# Antibody mutations against a peptidase inhibitor family I36 protein

The target is a peptidase inhibitor family I36 protein from Streptomyces: MNIAQRIGTLTAVTLAAVAGTVTFASSANAEGTWQCSHWYEGTACARTVSGGYDVSWYKQPEADGGGAHLTEFWLECLNGYRYNSAGAFWISPYETRTYVFSIGSRGSCRAKVVDYTTSKTFYSSYAG

The starting antibody Fv (chains H: and L:, each numbered sequentially, with target residues left unprefixed) is: VH: QVQLQQSGPRLVRPSQTLSLTCAISGDSITNITVRWSWIRQSPSRGLEWLGRTFYLGYWRNYYAVSVKSRITVNPDTSRNQFTLQLNSVTPEDTALYYCARLNLSYSDDDSRMYWGQGTLVTVSS VL: QSALTQPASVSGSPGQSITISCTGTSSDVGDLDDASWYQQHPDKAPKVLLDDVSFRPSGVSSRFSGSKSGNTASLTISGLQAEDQADYHCSSPASDGDLVFGGGTKLTVL

Modelled complex:
Amino acid sequence: MNIAQRIGTLTAVTLAAVAGTVTFASSANAEGTWQCSHWYEGTACARTVSGGYDVSWYKQPEADGGGAHLTEFWLECLNGYRYNSAGAFWISPYETRTYVFSIGSRGSCRAKVVDYTTSKTFYSSYAG
Amino acid sequence: QVQLQQSGPRLVRPSQTLSLTCAISGDSITNITVRWSWIRQSPSRGLEWLGRTFYLGYWRNYYAVSVKSRITVNPDTSRNQFTLQLNSVTPEDTALYYCARLNLSYSDDDSRMYWGQGTLVTVSS
Amino acid sequence: QSALTQPASVSGSPGQSITISCTGTSSDVGDLDDASWYQQHPDKAPKVLLDDVSFRPSGVSSRFSGSKSGNTASLTISGLQAEDQADYHCSSPASDGDLVFGGGTKLTVL
Repeated sequence: MNIAQRIGTLTAVTLAAVAGTVTFASSANAEGTWQCSHWYEGTACARTVSGGYDVSWYKQPEADGGGAHLTEFWLECLNGYRYNSAGAFWISPYETRTYVFSIGSRGSCRAKVVDYTTSKTFYSSYAG
Repeated sequence: QVQLQQSGPRLVRPSQTLSLTCAISGDSITNITVRWSWIRQSPSRGLEWLGRTFYLGYWRNYYAVSVKSRITVNPDTSRNQFTLQLNSVTPEDTALYYCARLNLSYSDDDSRMYWGQGTLVTVSS
Repeated sequence: QSALTQPASVSGSPGQSITISCTGTSSDVGDLDDASWYQQHPDKAPKVLLDDVSFRPSGVSSRFSGSKSGNTASLTISGLQAEDQADYHCSSPASDGDLVFGGGTKLTVL
């Protein structure tokens, strides 16, 4: 059983809705390179995409004994601009979760990953 | 509109238990993004975080090392409030005690932290 | 002492700008990406001025601004006013999630 199926309970509904309504893969704004930072607890990444920013979190399987953590994405930009995602999600070891902030260009921005289970936060490198 | 209202005795004798209550309005104690905390302030130590309780479908508690052996923070969901109990107090526990709401998922129109009004507790014979 | 170091006092005259520093003394408080600043008048609870280094909640004057460089966060108060005379505190989560406070800075408006 791969990690994608555990993501899919909440993510599949969200991704299906986004996929059905979003056609932003325009050629005008090619995807940027993933900008990642690695933590004992996982890996946070951000990149530019057409119409905004894509963020990801990979949960390190050895952290915290392998339980699921309640987690949420924020996007933080150097110009003081911040967004939260559409809500928190549970992530299990070996899972990767992604989210797209459809906010247009805001310059350099990074992912902020809030882990409600541990009360810790993690950051990607800046993208853009 | 989040407000925290503190209550409890202001004088406690040495070796007894200090007990304070923080009543919450404008939010639920089971809000999973929030950490319900106690902080104290004294001239010698400044602001000192004591501990927190929070809910993730089950309750979690974390306490500062300096008070870990003597402290309990208890949620009360039926009254939407949480309490501080600090056992075996000494005059060094004399301080202004605050409850606080730390929100890990706040918006542009919200503060990360709201504070109660404070309760000056004196530990004296 | 505290893992966050602030000057004990600063002073300034009305109309001037002043800056209060908050420096992390260990890797446990990291780069201060989550630094917060509080203003506290005598006999009052602390009031949030800034979150996440520079984010100013609604109702906080634009005279208060924040920045960081490395492991030092800074609060700047421009156009200093008599009402700004207060104690100022910084805080940051530690790497284990515990909240750490600086020692506080007393601002005197001359």

All structures and binding outcomes here are computed predictions, and none has been checked by experiment.

## What happens with F to Q at position H:54, L to I at H:104 and S to Y at H:105?

Predicted binding is far weaker, so the starting design remains the incumbent. There, H:L104 rests against the target's Y116 and S119, H:S105 hydrogen-bonds to E72 and Y116, and H:F54 only grazes the surface. The mutant cannot be placed reliably. Tyrosine may be too bulky for the serine's polar site, but its effect is not isolated.

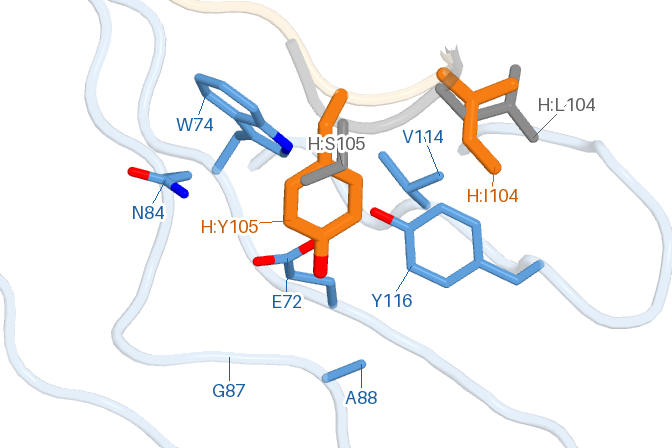
S to Y at H:105 and L to I at H:104 are overlaid on the incumbent's pose near E72, W74 and Y116, with old side chains gray, new ones orange and target residues blue. These views use one predicted model apiece and draw its polar contacts as dashes; the text follows the consensus of the predictions, so the two can differ.

## What about L to E at position H:104, S to D at H:107 and D to I at L:33?

This mutant is also predicted to bind far more weakly, and its pose is uncertain. It puts a charge where H:L104 meets Y116, adds another near W74, and removes the carboxylate that pairs L:D33 with R110. Any of these could be costly.

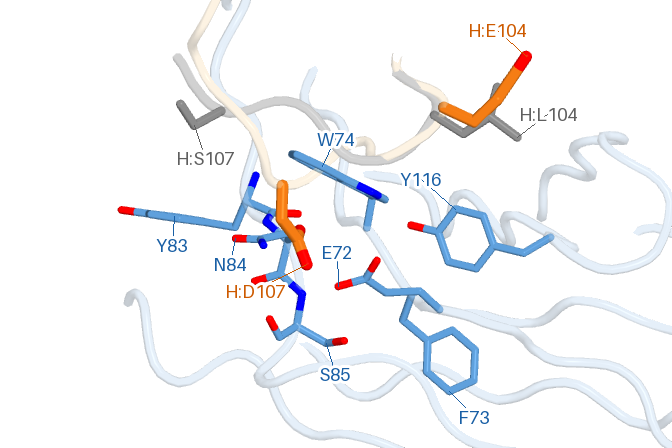
L to E at H:104 and S to D at H:107 are overlaid on the incumbent's pose near E72, W74 and Y116.

## How does S to N at position H:105 fare?

It weakens predicted binding. Serine hydrogen-bonds to E72 and Y116, and the longer asparagine may fit poorly in this background, though there is no dependable pose to show why.

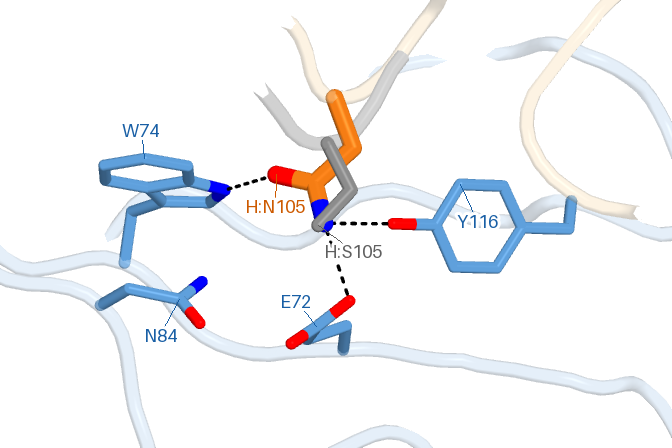
S to N at H:105 is shown with E72, W74, N84 and Y116.

## What follows from G to E at position H:57, S to N at H:105 and D to N at L:31?

Predicted binding is stronger, and this mutant becomes the incumbent. H:E57 lies against W90, where glycine made no lasting contact. H:N105 hydrogen-bonds to E72 and W74 while staying against Y116. Position L:31 has no steady contact either way. Meanwhile, R82 gains a salt bridge to H:D108 and loses both its hydrogen bond to H:Y106 and its salt bridge to L:D52.

Since H:N105 alone was unfavorable, one or both companions appear to matter. A mutation's value can depend on what accompanies it.

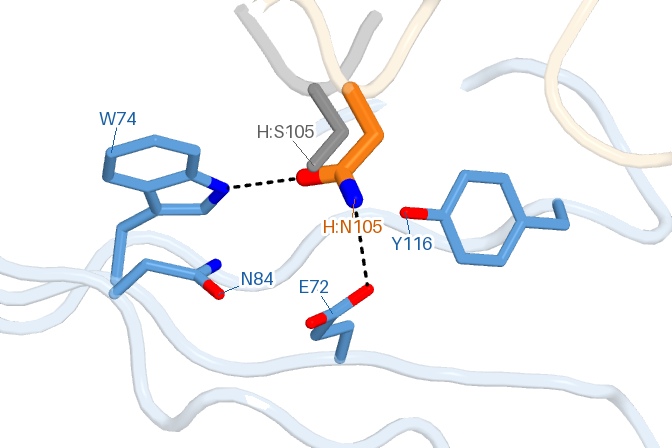
S to N at H:105 appears among E72, W74, N84 and Y116.

## What does R to K at position H:60 do?

Predicted binding is about the same, and arginine stays. Both positive side chains merely brush T117, which may explain the tolerance. New contacts elsewhere, H:N105 with N84 and L:F55 with G80, bring no clear benefit.

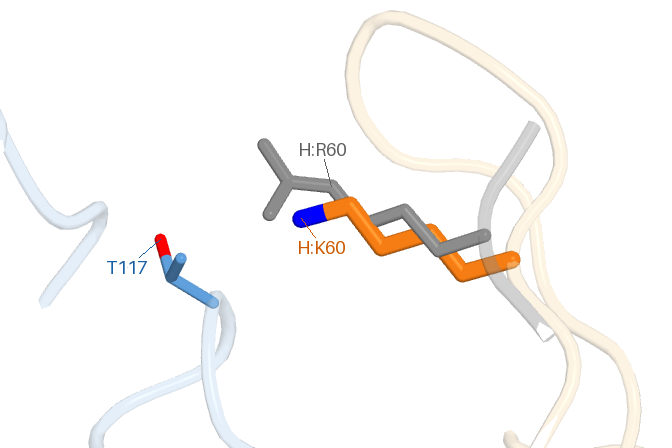
R to K at H:60 is shown beside T117.

## And A to D at position L:94?

Far stronger predicted binding makes this the new incumbent. Neither residue touches the target steadily, so contacts do not explain the gain. Aspartate might influence the shape of its loop, CDR-L3, or the local charge.

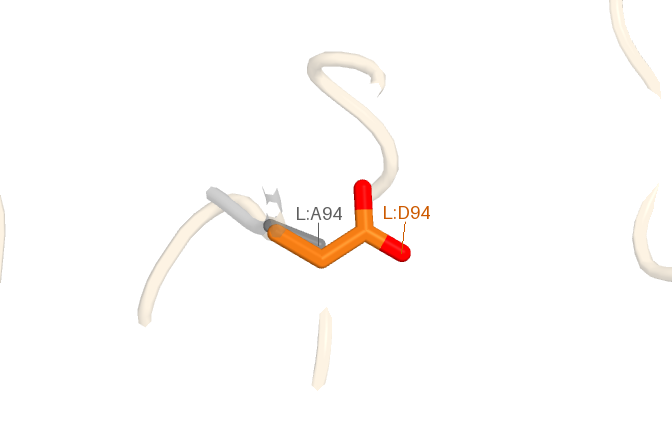
A to D at L:94 is shown with no target residue close enough to draw.

## What comes of R to N at position H:52, E to D at H:57 and D to Y at L:33?

The result is much weaker predicted binding, without a trustworthy pose. H:R52 only skimmed T118 and S119. The shorter H:D57 may struggle to reach W90, and L:Y33 cannot form the salt bridge to R110, but their contributions cannot be separated.

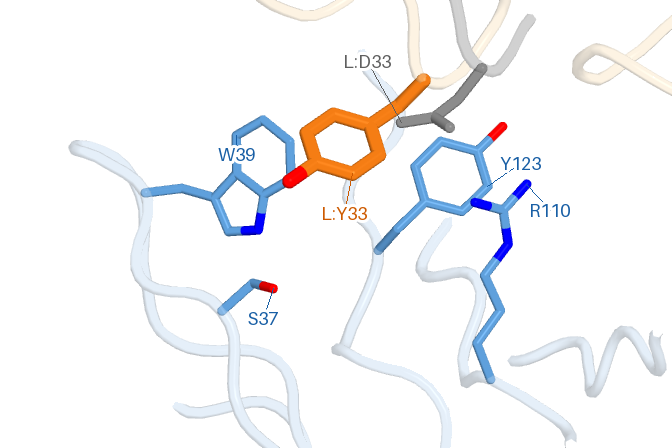
D to Y at L:33 is shown with W39, R110 and Y123.

## How about E to L at position H:57, D to F at L:33 and D to S at L:96?

Binding is predicted to be far weaker. H:L57 still contacts W90, and L:F33 lies against W39 and Y123, but the R110 salt bridge disappears. Position L:96 remains peripheral, while H:L56 loses contact with L70. Aromatic packing may be a poor substitute for the charge pair, although the other mutations could contribute.

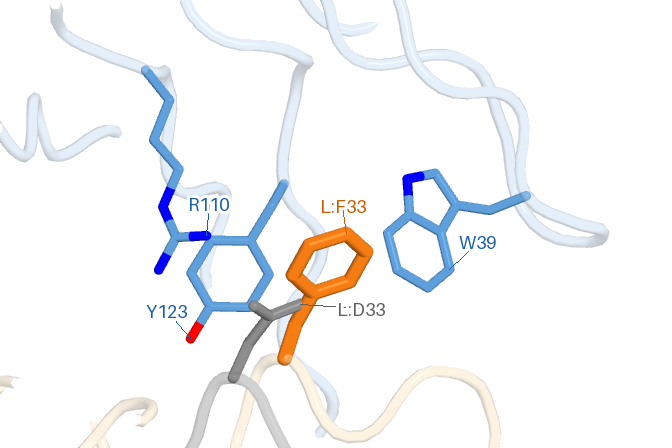
D to F at L:33 appears beside W39, R110 and Y123.

## What is the effect of S to G at position H:107?

Predicted binding is essentially unchanged, so serine is kept. Both residues hydrogen-bond to R82 through the backbone, suggesting that the serine side chain adds little.

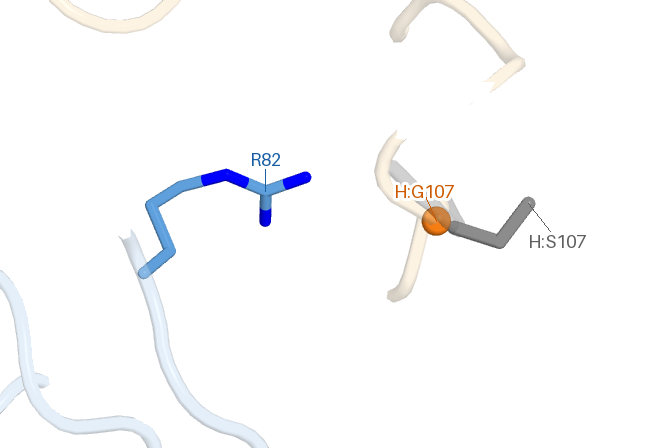
S to G at H:107 is shown next to R82.

## What happens with S to R at position H:107, D to G at L:33 and F to Y at L:55?

Predicted binding weakens sharply, and the mutant's placement is unclear. Arginine could repel nearby R82, while glycine gives up the R110 salt bridge. Tyrosine adds a hydroxyl to a ring that sat against E76, G80, Y81 and R82, possibly disturbing that fit.

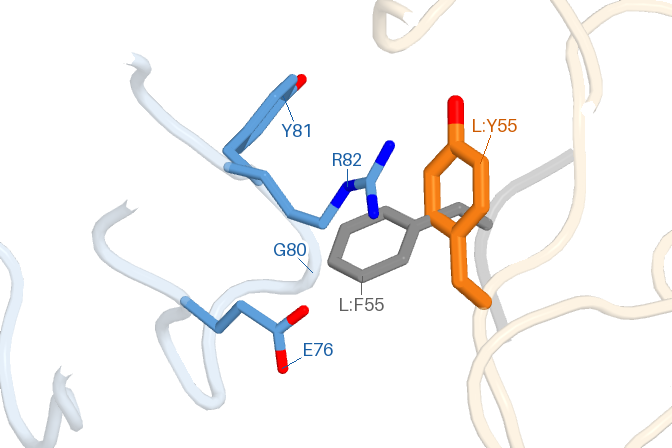
F to Y at L:55 is shown with E76, G80, Y81 and R82.

## How does R to Y at position H:35 fare?

This single mutation makes predicted binding far weaker. H:R35 hydrogen-bonds to S119 and the backbone of Y116. No reliable pose emerges with tyrosine, whose rigid ring probably cannot reproduce arginine's flexible reach and multiple hydrogen-bond donors.

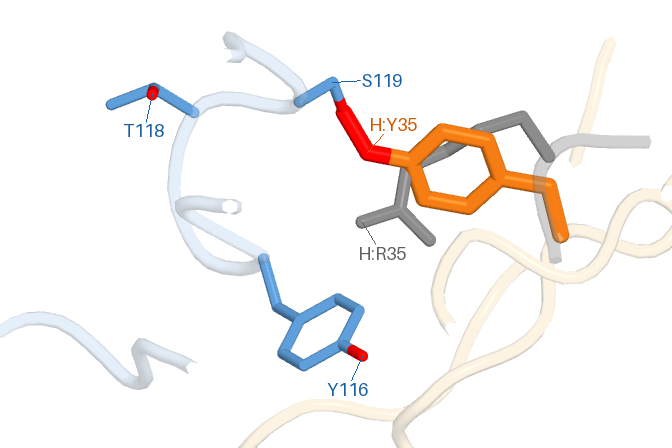
R to Y at H:35 appears with Y116, T118 and S119.

## What about P to T at position L:93?

The mutant has stronger predicted binding and takes over as incumbent. Neither residue contacts the target consistently, but other contacts shift. L:D33 gains a backbone hydrogen bond to R110, L:D52 settles against E76 and K112, and H:R112 is no longer near the target's like-charged K112. In exchange, L:D34 loses hydrogen bonds to T121 and Y123. Removing proline's backbone constraint may let the loops adjust.

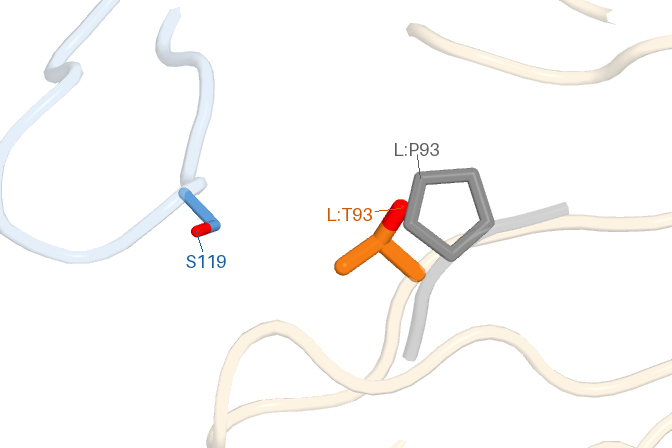
P to T at L:93 is shown near S119.

## What follows from S to G at position H:107, D to Y at L:33 and F to Y at L:55?

Predicted binding is weaker. L:Y33 touches W39 and Y123 and keeps the backbone hydrogen bond to R110, but lacks the salt bridge. L:Y55 retains only R82 from phenylalanine's broader patch, and H:L104 loses V114. Glycine at H:107 was neutral earlier, so the light-chain mutations are the likelier causes.

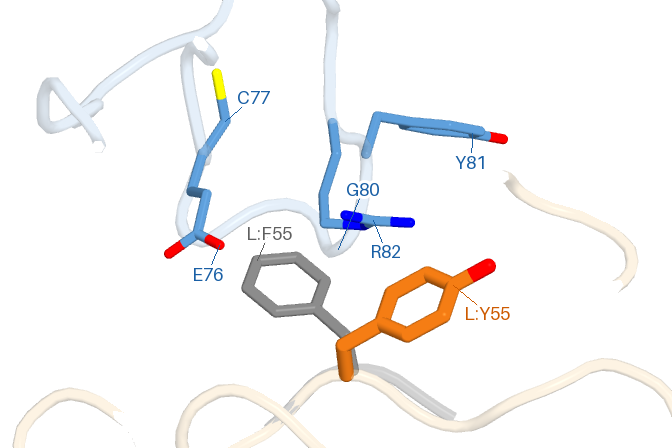
F to Y at L:55 appears beside E76, G80, Y81 and R82.

## And D to G at position L:33, A to V at L:35 and F to I at L:55?

These also give weaker predicted binding. L:G33 makes backbone hydrogen bonds to R110 and Y123 but offers no charge. L:I55 contacts only R82, perhaps because a branched side chain covers less of this patch than a flat ring. Position L:35 has no steady contact before or after, and L:D52 stops packing against K112.

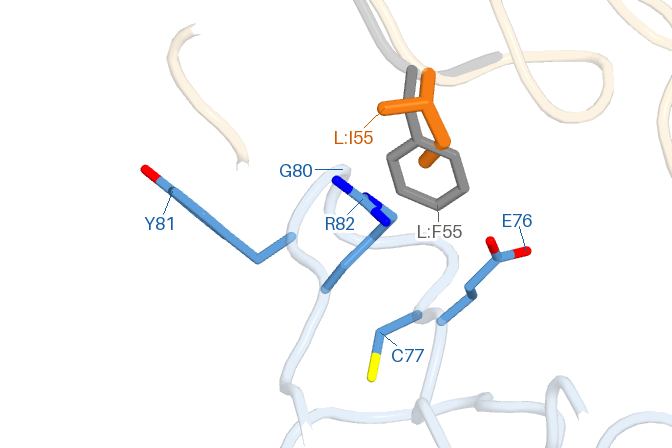
F to I at L:55 is shown with E76, G80, Y81 and R82.

## What does D to Y at position L:52 do?

It leaves predicted binding much weaker and the pose unresolved. Although L:D52 sits near the like-charged E76, it forms a salt bridge with K112 and a hydrogen bond with Y123. These interactions may outweigh the repulsion, or tyrosine may simply be too large.

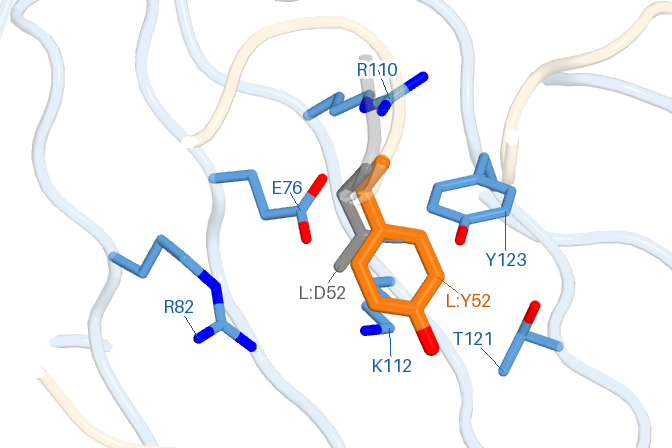
D to Y at L:52 is overlaid on the incumbent's pose near E76, K112 and Y123.

## What comes of S to R at position H:107, S to N at L:95 and G to D at L:97?

Far weaker binding is predicted, with no dependable pose. L:S95 bonded to K120 through its backbone, while H:S107 and L:G97 made only glancing contact. All three replacements are larger, so crowding is plausible, as is repulsion between H:R107 and R82.

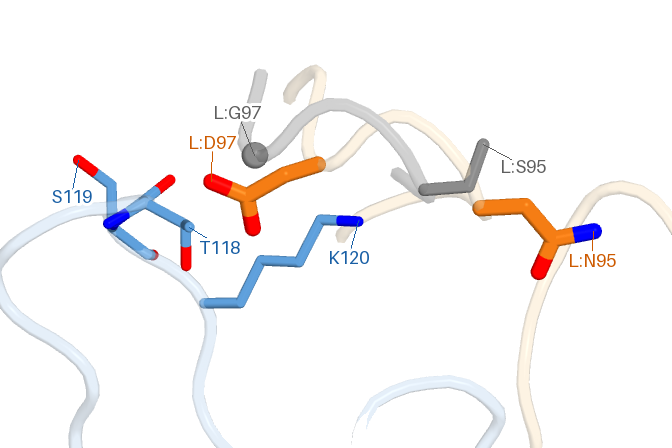
G to D at L:97 and S to N at L:95 are shown with T118, S119 and K120.

## Which design ranks best, and what does this target want?

The best design carries G to E at position H:57, S to N at H:105, D to N at L:31, P to T at L:93 and A to D at L:94. Its predicted binding is far stronger than the starting design's.

Its sequence is: VH: QVQLQQSGPRLVRPSQTLSLTCAISGDSITNITVRWSWIRQSPSRGLEWLGRTFYLEYWRNYYAVSVKSRITVNPDTSRNQFTLQLNSVTPEDTALYYCARLNLNYSDDDSRMYWGQGTLVTVSS VL: QSALTQPASVSGSPGQSITISCTGTSSDVGNLDDASWYQQHPDKAPKVLLDDVSFRPSGVSSRFSGSKSGNTASLTISGLQAEDQADYHCSSTDSDGDLVFGGGTKLTVL

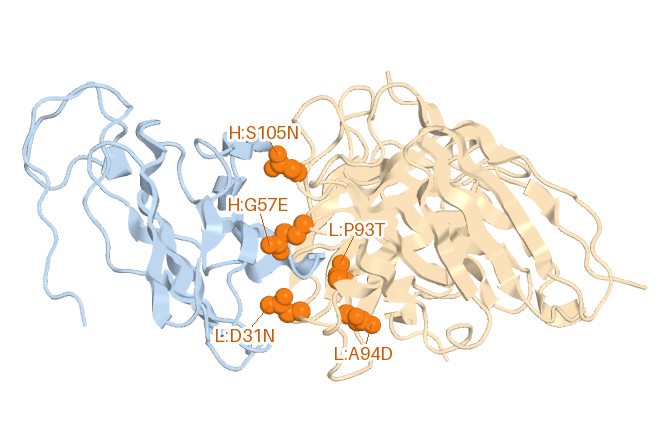
The whole final complex shows the target in pale blue, the binder in pale orange and side chains that differ from the start as orange spheres.

The predictions favor a heavy chain that surrounds Y116, with hydrogen bonds from H:R35 and packing from H:T33, H:L56 and H:L104. They favor a compact polar residue at H:105, though asparagine comes out ahead only in the company of H:E57, which reaches W90, and L:N31.

On the light chain, they favor carboxylates at L:33 and L:52 facing R110 and K112, and phenylalanine at L:55 across E76, G80, Y81 and R82. The evidence for L:33 and L:55 comes only from combined mutations. L:T93 and L:D94 each strengthen predicted binding without steady target contact.

The predictions argue against tyrosine at H:35 or L:52 and, less certainly, against removing the charge at L:33 or adding one at H:104 or H:107.